Mutations in a nanobody designed against a Sen15 domain protein

The target is the tRNA-splicing endonuclease subunit Sen15 domain-containing protein of Wallemia mellicola.

Target sequence: MESTYKFKHIQPYLSKYPKLSLSLFQTYHDLSLSQKWYSIDFIELEELKYVILVGKKTMKHNDTVIIPTNIYDNLSLDLLNNIISSTDYSRDVHYISIVGQDSSCVYYRIQAGLMKPDDLRVL

Starting nanobody, numbered sequentially along the chain: QVQLVESGGGLVQAGGSLRLSCAASGFTSKILYSGWYRQAPGKEREFVAAIIVKNGATYYADSVKGRFTISRDNAKNTVYLQMNSLKPEDTAVYYCAVRLPRDYSTSRAQTYWGQGTQVTVSS

This is the structural model for those sequences.
Amino acid sequence: MESTYKFKHIQPYLSKYPKLSLSLFQTYHDLSLSQKWYSIDFIELEELKYVILVGKKTMKHNDTVIIPTNIYDNLSLDLLNNIISSTDYSRDVHYISIVGQDSSCVYYRIQAGLMKPDDLRVL
Amino acid sequence: QVQLVESGGGLVQAGGSLRLSCAASGFTSKILYSGWYRQAPGKEREFVAAIIVKNGATYYADSVKGRFTISRDNAKNTVYLQMNSLKPEDTAVYYCAVRLPRDYSTSRAQTYWGQGTQVTVSS
């Protein structure tokens, strides 16, 4: 029953973005059912043909951004930077969820690197 | 308090050109993304074009690629959509959208919409 309601919220994104469907679904399933996060929302980035997750592990936790990808995906550094640049990354913790062929999810925290003087402007 | 004002819509013959403008004001945080969407009668709103402010990257829906060009005047906080080789199927209300830093209280990206400008392409 609960899985059916949450599946209805994710299903349009799975249909609209078939290349993302495995990683998005397995990440959502892991956060929702295995880890039982307090809240999970989807943010559709239509310009990037991508969907990310934002949620709280518990009611008291700050929001966390989860960027789903799979081990075979061509998630380029440019795409990742554009995802982060199109959201408010300065106030949120960001993770990449890498979904393997065994449907496992491994989470890596994205940290802001040192900006070289001639590469980027600080936000 | 954020205000988006679209202009430049109108009636044009197929094959013609229009230039839409969207001036943004009243924001207190940095605009992360500027974009254009459209909605024809009886259809869902669809993505047209976007520009990521930080790095200038642009994205287009397949239906408009090669015909439409998005650009931004940072000094005026104005985004433009140059529409060339217009077709009757481009007839829609065109909406400007901007994304601001996410509101932590709602865990949602803050997207603001203009009121829209009508574009009608006659055959």
């Amino acid at each position: 029953m609960e899985s059916t309601y949450k599946f209805k919220h994710i299903q349009p994104y799975l249909s609209k973005y078939p290349k993302l469907s495995l990683s998005l679904f397995q990440t959502y399933h892991d956060l929702s059912l295995s880890q039982k996060w307090y809240s999970i929302d989807f943010i559709e980035l239509e310009e990037l043909k991508y969907v990310i997750l934002v949620g709280k592990k518990t009611m008291k936790h700050n929001d966390t951004v989860i960027i789903p990808t799979n081990i075979y995906d061509n998630l380029s550094l440019d795409l990742l930077n554009n995802i982060i640049s199109s959201t408010d990354y300065s106030r949120d913790v960001h993770y990449i969820s890498i979904v393997g062929q065994d449907s496992s999810c491994v989470y890596y925290r994205i940290q802001a690197g040192l900006m070289k003087p001639d590469d980027l402007r600080v936000l | 308090q954020v205000q988006l004002v679209e202009s430049g819509g109108g009636l044009v013959q197929a094959g013609g050109s229009l230039r839409l403008s969207c001036a943004a004001s009243g924001f207190t945080s940095k605009i992360l993304y500027s974009g254009w969407y459209r909605q024809a009668p009886g259809k869902e709103r669809e993505f047209v074009a976007a520009i990521i402010v930080k790095n200038g990257a642009t994205y287009y829906a397949d239906s408009v690629k090669g015909r439409f060009t998005i650009s931004r005047d940072n000094a005026k906080n104005t985004v433009y959509l140059q529409m060339n080789s217009l077709k009757p199927e481009d007839t829609a209300v065109y909406y400007c959208a901007v994304r601001l830093p996410r509101d932590y209280s709602t865990s949602r990206a803050q997207t603001y919409w203009g009121q829209g400008t009508q574009v009608t392409v006659s055959s």

All structures and binding outcomes described here are computed predictions, not measurements.

(1) The first candidate carries Tyr33Val in CDR1, replacing a ring that rests against target Glu47. The mutation is predicted to strengthen binding, and this becomes the best design so far. Val33 lies against target Ser86 instead, suggesting that a compact nonpolar group fits better beside this helical residue.

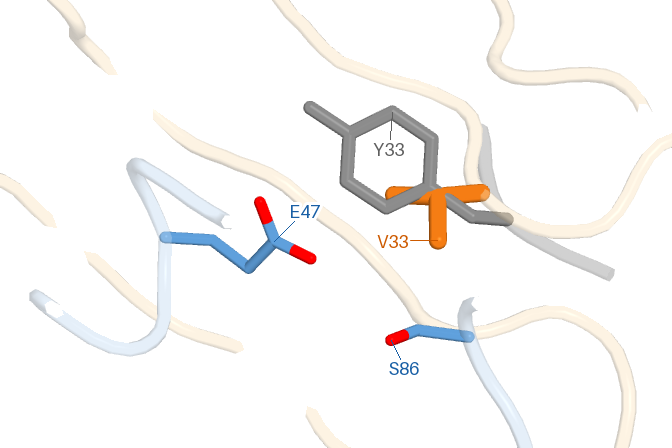
Tyr33Val beside target Glu47 and Ser86, with the old side chain in gray, the new one in orange and target residues in blue. These views use one predicted model apiece and draw its polar contacts as dashes; the description keeps to bonds found in a majority of the models.

(2) Ala109Tyr enlarges a CDR3 residue that only grazes target Ile43. The modelled interaction is essentially unchanged, and the mutation is set aside. The tyrosine meets target Ile43 and Thr87 and hydrogen-bonds to Asp92, but binder Arg102 loses contact with target Tyr89, which may offset the gain.

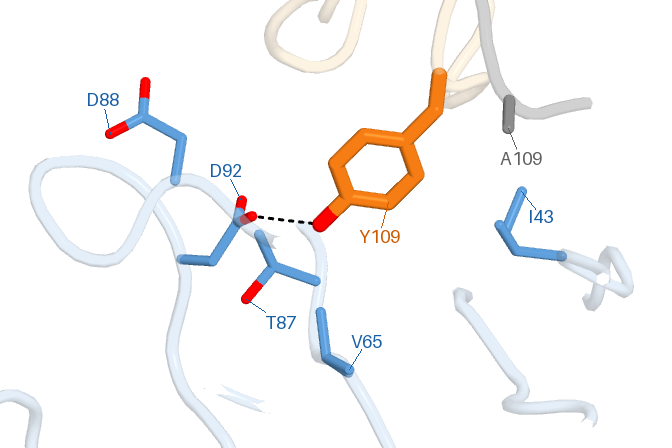
Ala109Tyr with target Ile43, Val65, Thr87, Asp88 and Asp92.

(3) Arg99Asp and Arg102Lys alter CDR3, where Arg99 forms a salt bridge with target Glu47, and Arg102 pairs with target Asp63 and touches Tyr89. Together they are predicted to weaken binding greatly, and neither is kept. The candidate cannot be placed reliably on the target. Repulsion between binder Asp99 and target Glu47 is a plausible cause, although the shorter reach of lysine could contribute.

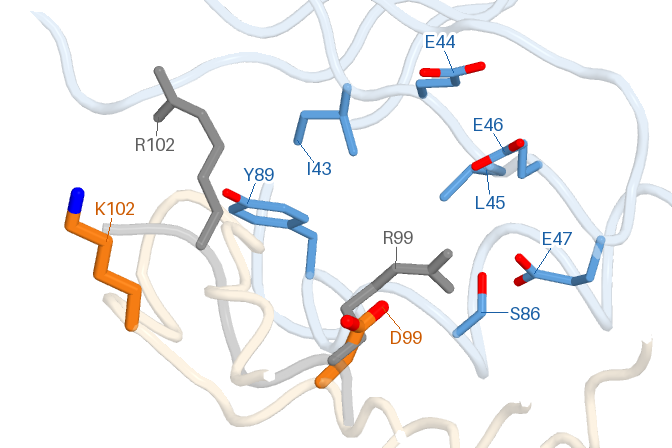
Arg99Asp and Arg102Lys overlaid on the earlier design's pose, with target residues including Glu47 and Tyr89.

(4) This candidate combines Ala57Asn in CDR2 with Arg108Gly in CDR3. Ala57 brushes target Asn82, while Arg108 has no consistent partner. The pair is predicted to be harmless but of no clear benefit, so the best design so far stands. Asn57 gains a hydrogen bond to target Asn82, which may do little more than replace one with water.

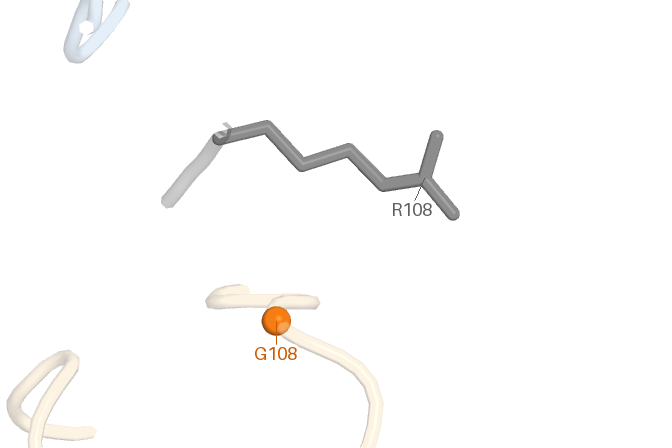
Arg108Gly, with the earlier binder overlaid on the new pose and no target residue near enough to draw.

(5) Arg99Leu and Arg102Ile put nonpolar side chains in place of the arginines paired with target Glu47 and Asp63. The modelled interaction gets much weaker, and both arginines stay. No dependable binding arrangement emerges, probably because hydrocarbon groups cannot complement these acidic residues, though the two effects cannot be separated.

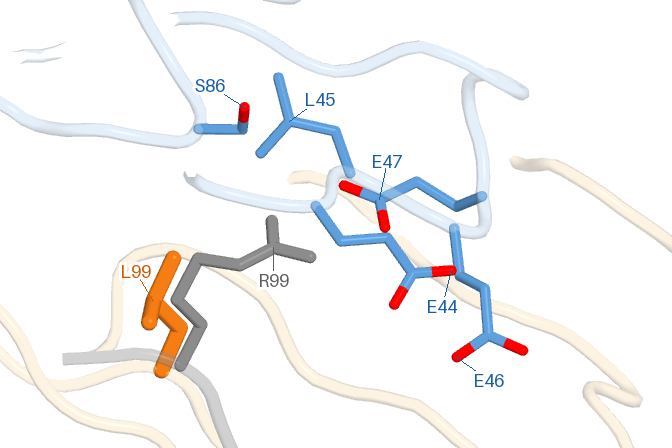
Arg99Leu superimposed on the earlier design's pose, near target Glu44 to Glu47 and Ser86.

(6) Arg99His changes only the binder residue that forms the salt bridge to target Glu47. It is predicted to be severely damaging and is discarded. The binder's position again becomes uncertain, this time through a single mutation. Histidine is shorter and mostly uncharged, so the site appears to need arginine's reach, its charge or both.

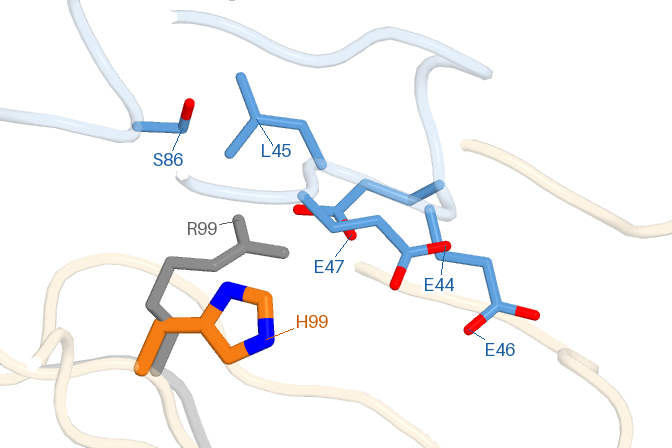
Arg99His with target Glu44 to Glu47 and Ser86.

(7) Leu32Thr in CDR1 accompanies Lys54His in CDR2. Leu32 spans target Ser86, Thr87 and Asp88, and Lys54 leans on target Ser85. The combination is predicted to be harmful and is dropped. Thr32 retains only target Ser86, adding a hydrogen bond to its backbone, and His54 scarcely reaches Ser85. Lost packing at either site may outweigh that bond and a new one from binder Tyr104 to the backbone of target Arg91.

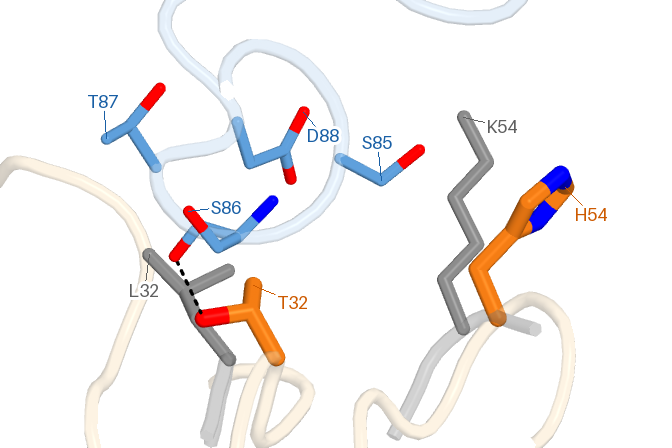
Leu32Thr and Lys54His alongside target Ser85 to Asp88.

(8) Tyr59Leu in CDR2 is paired with Ala109Tyr. Tyr59 lies against target Glu47 and Leu48 and hydrogen-bonds to Asn82, whereas Ala109 just reaches target Ile43. The modelled interaction gets stronger, and both mutations are carried forward. Leu59 preserves the packing without the hydrogen bond, and Tyr109 again engages target Ile43, Thr87 and Asp92. Binder Ile52 and Asn55 gain contacts with target Ser86 and Ser85, respectively, while binder Leu32 and Arg102 release target Asp88 and Tyr89. Since Ala109Tyr alone made little difference, the benefit probably comes from Leu59 or the combination, perhaps by letting CDR2 settle against the target helix.

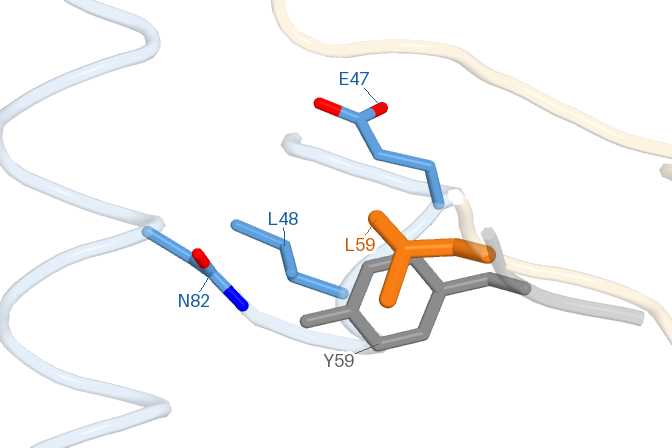
Tyr59Leu next to target Glu47, Leu48 and Asn82.

(9) Lys30Ala and Asn55Asp are introduced together. In CDR1, Lys30 forms a salt bridge with target Asp88, and in CDR2, Asn55 hydrogen-bonds to target Asn82 and Ser85. The pair is predicted to weaken binding sharply and is not retained. Ala30 has no lasting contact, and Asp55 only skims target Asn81 and Ser85. Either loss could matter: aspartate lacks the amide's hydrogen-bond donor, and both mutations make the binder more negative against an acidic surface.

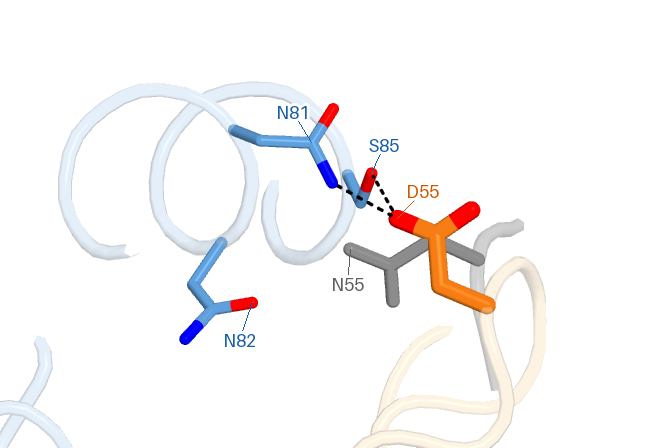
Asn55Asp with target Asn81, Asn82 and Ser85.

(10) In CDR3, Arg99Ile replaces the salt-bridge partner of target Glu47, and Asp103Arg replaces a residue in marginal contact with target Arg91. This candidate's mutations are predicted to be highly damaging, leaving the best design so far in place. No reliable complex is obtained. Loss of Arg99 is probably sufficient explanation, and an arginine further along the loop does not appear to compensate.

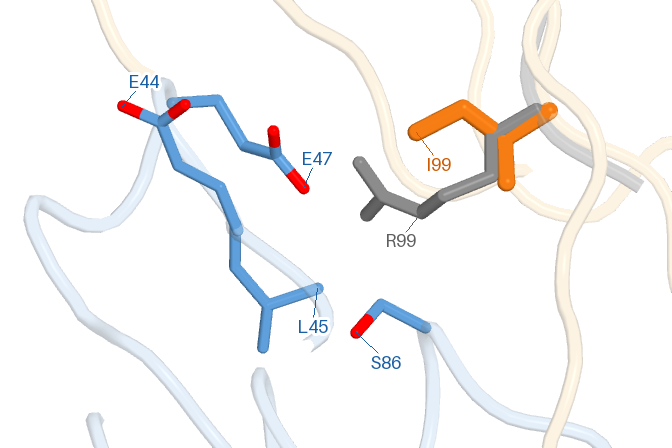
Arg99Ile placed on the earlier design's pose, with target Glu44, Leu45, Glu47 and Ser86.

(11) Arg108Gly and Thr111Leu also lie in CDR3. In the best design so far, Arg108 forms salt bridges with target Asp41 and Asp63 and hydrogen bonds with Ser39 and the Val54 backbone, while binder Thr111 has no regular partner. The pair is predicted to be advantageous, and both are adopted. Gly108 merely brushes target Ile43, and Leu111 makes no steady contact. However, binder Arg102 gains a salt bridge to target Asp41, and binder Arg99 reaches target Leu45 and the Glu44 backbone. Binder Lys30 and Ile52 lose their contacts with target Asp88 and Ser86, respectively. The loop may now seat its remaining arginines better, but neither mutation can be credited alone.

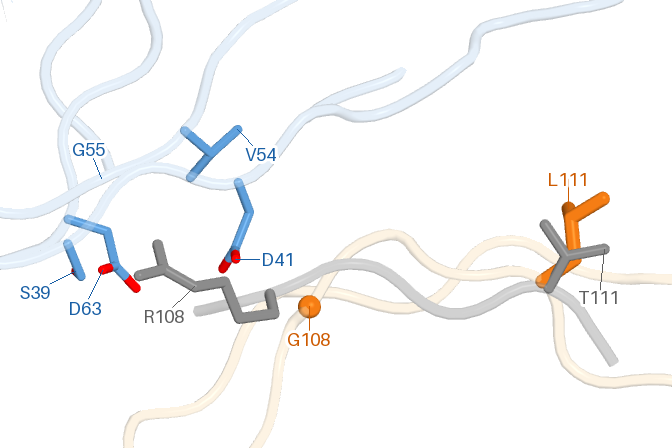
Arg108Gly and Thr111Leu with target Ser39, Asp41, Val54, Gly55 and Asp63.

(12) Asn55Tyr and Pro101Arg replace, respectively, a hydrogen-bond partner of target Asn82 and a CDR3 residue resting on target Asp88. The modelled interaction gets far weaker, so neither is kept. Tyr55 lies on target Ser85 without that bond, and Arg101 still touches Asp88 but approaches the like-charged target Arg91. Binder Arg99 and Arg102 lose their newly gained contacts. Repulsion, altered loop shape and tyrosine's bulk are all possible causes.

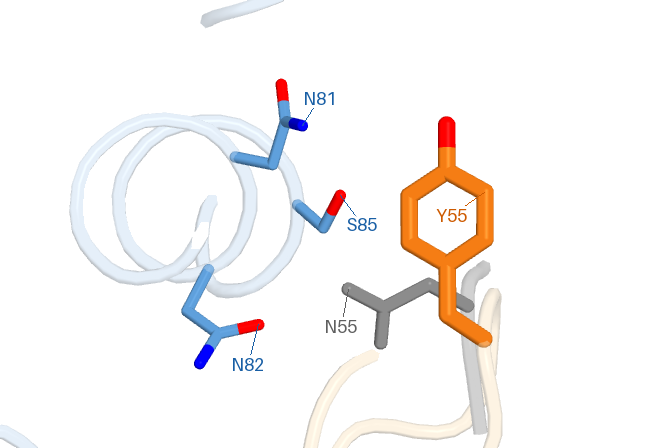
Asn55Tyr beside target Asn81, Asn82 and Ser85.

(13) This candidate carries Val33Lys and Tyr104Asn. Val33 touches target Ser86, while Tyr104 in CDR3 has no persistent contact. The mutations are predicted to weaken binding and are left out. Lys33 forms a salt bridge with target Glu47, Asn104 remains unengaged, and binder Arg99 loses contact with target Leu45. Lysine may crowd Arg99 at their shared partner, although an effect of Asn104 on the loop cannot be excluded.

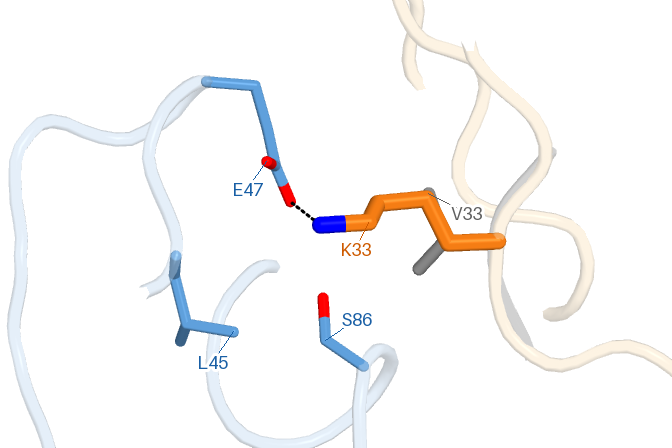
Val33Lys with target Leu45, Glu47 and Ser86.

(14) Arg102Asp reverses the charge of the binder residue that bridges target Asp41 and Asp63. It is predicted to be very harmful, and arginine is retained. The candidate has no trustworthy placement on the target, consistent with repulsion where a carboxylate faces two others.

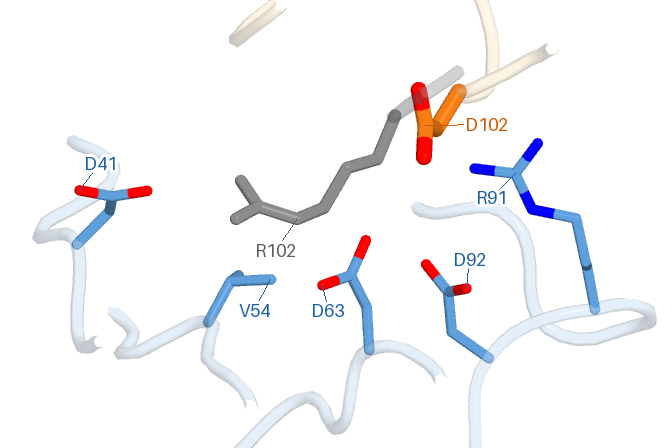
Arg102Asp overlaid on the earlier design's pose, among target Asp41, Val54, Asp63, Arg91 and Asp92.

(15) Leu32Val shortens the binder side chain lying against target Ser86 and Thr87, where a helix gives way to a loop. The modelled interaction gets much weaker, and leucine stays. Val32 touches target Ser86 and Asp88. Binder Arg99 loses target Glu44 and Leu45, and binder Tyr109 loses a hydrogen bond to the target Asp88 backbone. New contacts from binder Arg45 and Ile52 to target Glu46 and Ser86 do not compensate. A short, beta-branched residue here, as with threonine earlier, may shift how the binder sits.

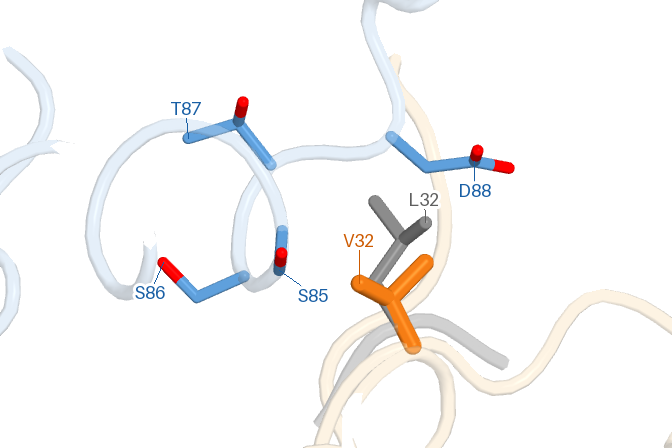
Leu32Val alongside target Ser85 to Asp88.

(16) Asn55His exchanges the binder amide that hydrogen-bonds to target Asn82 for an imidazole ring. The mutation is predicted to be harmful and is not adopted. His55 hydrogen-bonds to both target Asn82 and Ser85, so the contacts do not explain the result.

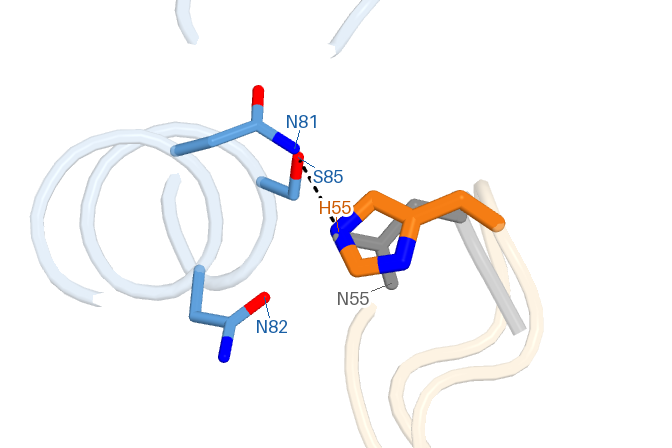
Asn55His near target Asn81, Asn82 and Ser85.

The best design overall is candidate 11, which carries Tyr33Val, Tyr59Leu, Arg108Gly, Ala109Tyr and Thr111Leu. It is predicted to bind far more strongly than the starting nanobody, and its interface is modelled with confidence.

Final sequence: QVQLVESGGGLVQAGGSLRLSCAASGFTSKILVSGWYRQAPGKEREFVAAIIVKNGATLYADSVKGRFTISRDNAKNTVYLQMNSLKPEDTAVYYCAVRLPRDYSTSGYQLYWGQGTQVTVSS

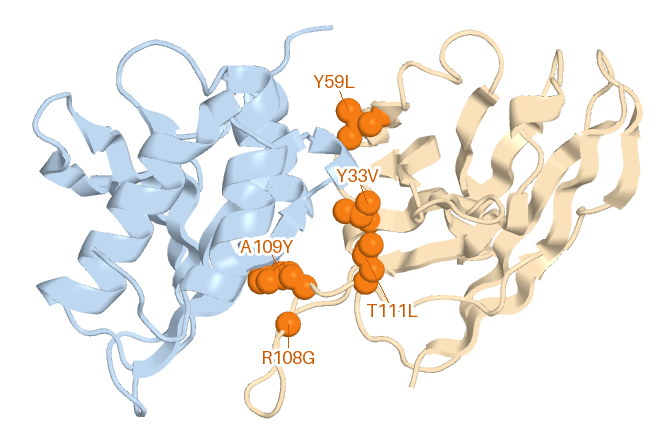
The final complex, with the target in pale blue, the binder in pale orange and side chains that differ from the start as orange spheres.

The predictions favor a binder that meets this target's acidic residues with well-placed CDR3 arginines: Arg99 against target Glu47, and Arg102 against target Asp41 and Asp63. Around them, they favor nonpolar packing, with binder Leu32 and Val33 at target Ser86, and binder Leu59 at target Glu47 and Leu48. Asparagine is the preferred residue tried at binder position 55, facing target Asn82. Binder Tyr109 covers target Ile43, Val54 and Thr87 and hydrogen-bonds to Asp92, although its predicted benefit appears only alongside Leu59. Binder Gly108 and Leu111 are likewise supported only as a pair. Binder Phe47, Ala50, Ile52, Lys54 and Pro101 complete the interface but are not tested individually.

The predictions disfavor replacing either key arginine, shortening Leu32 or exchanging Asn55. They also give no support to adding positive charge indiscriminately, since the candidates with Lys33 or Arg101 fare worse. An extra hydrogen bond or salt bridge is not in itself expected to strengthen binding, particularly when it comes at the cost of existing CDR3 contacts.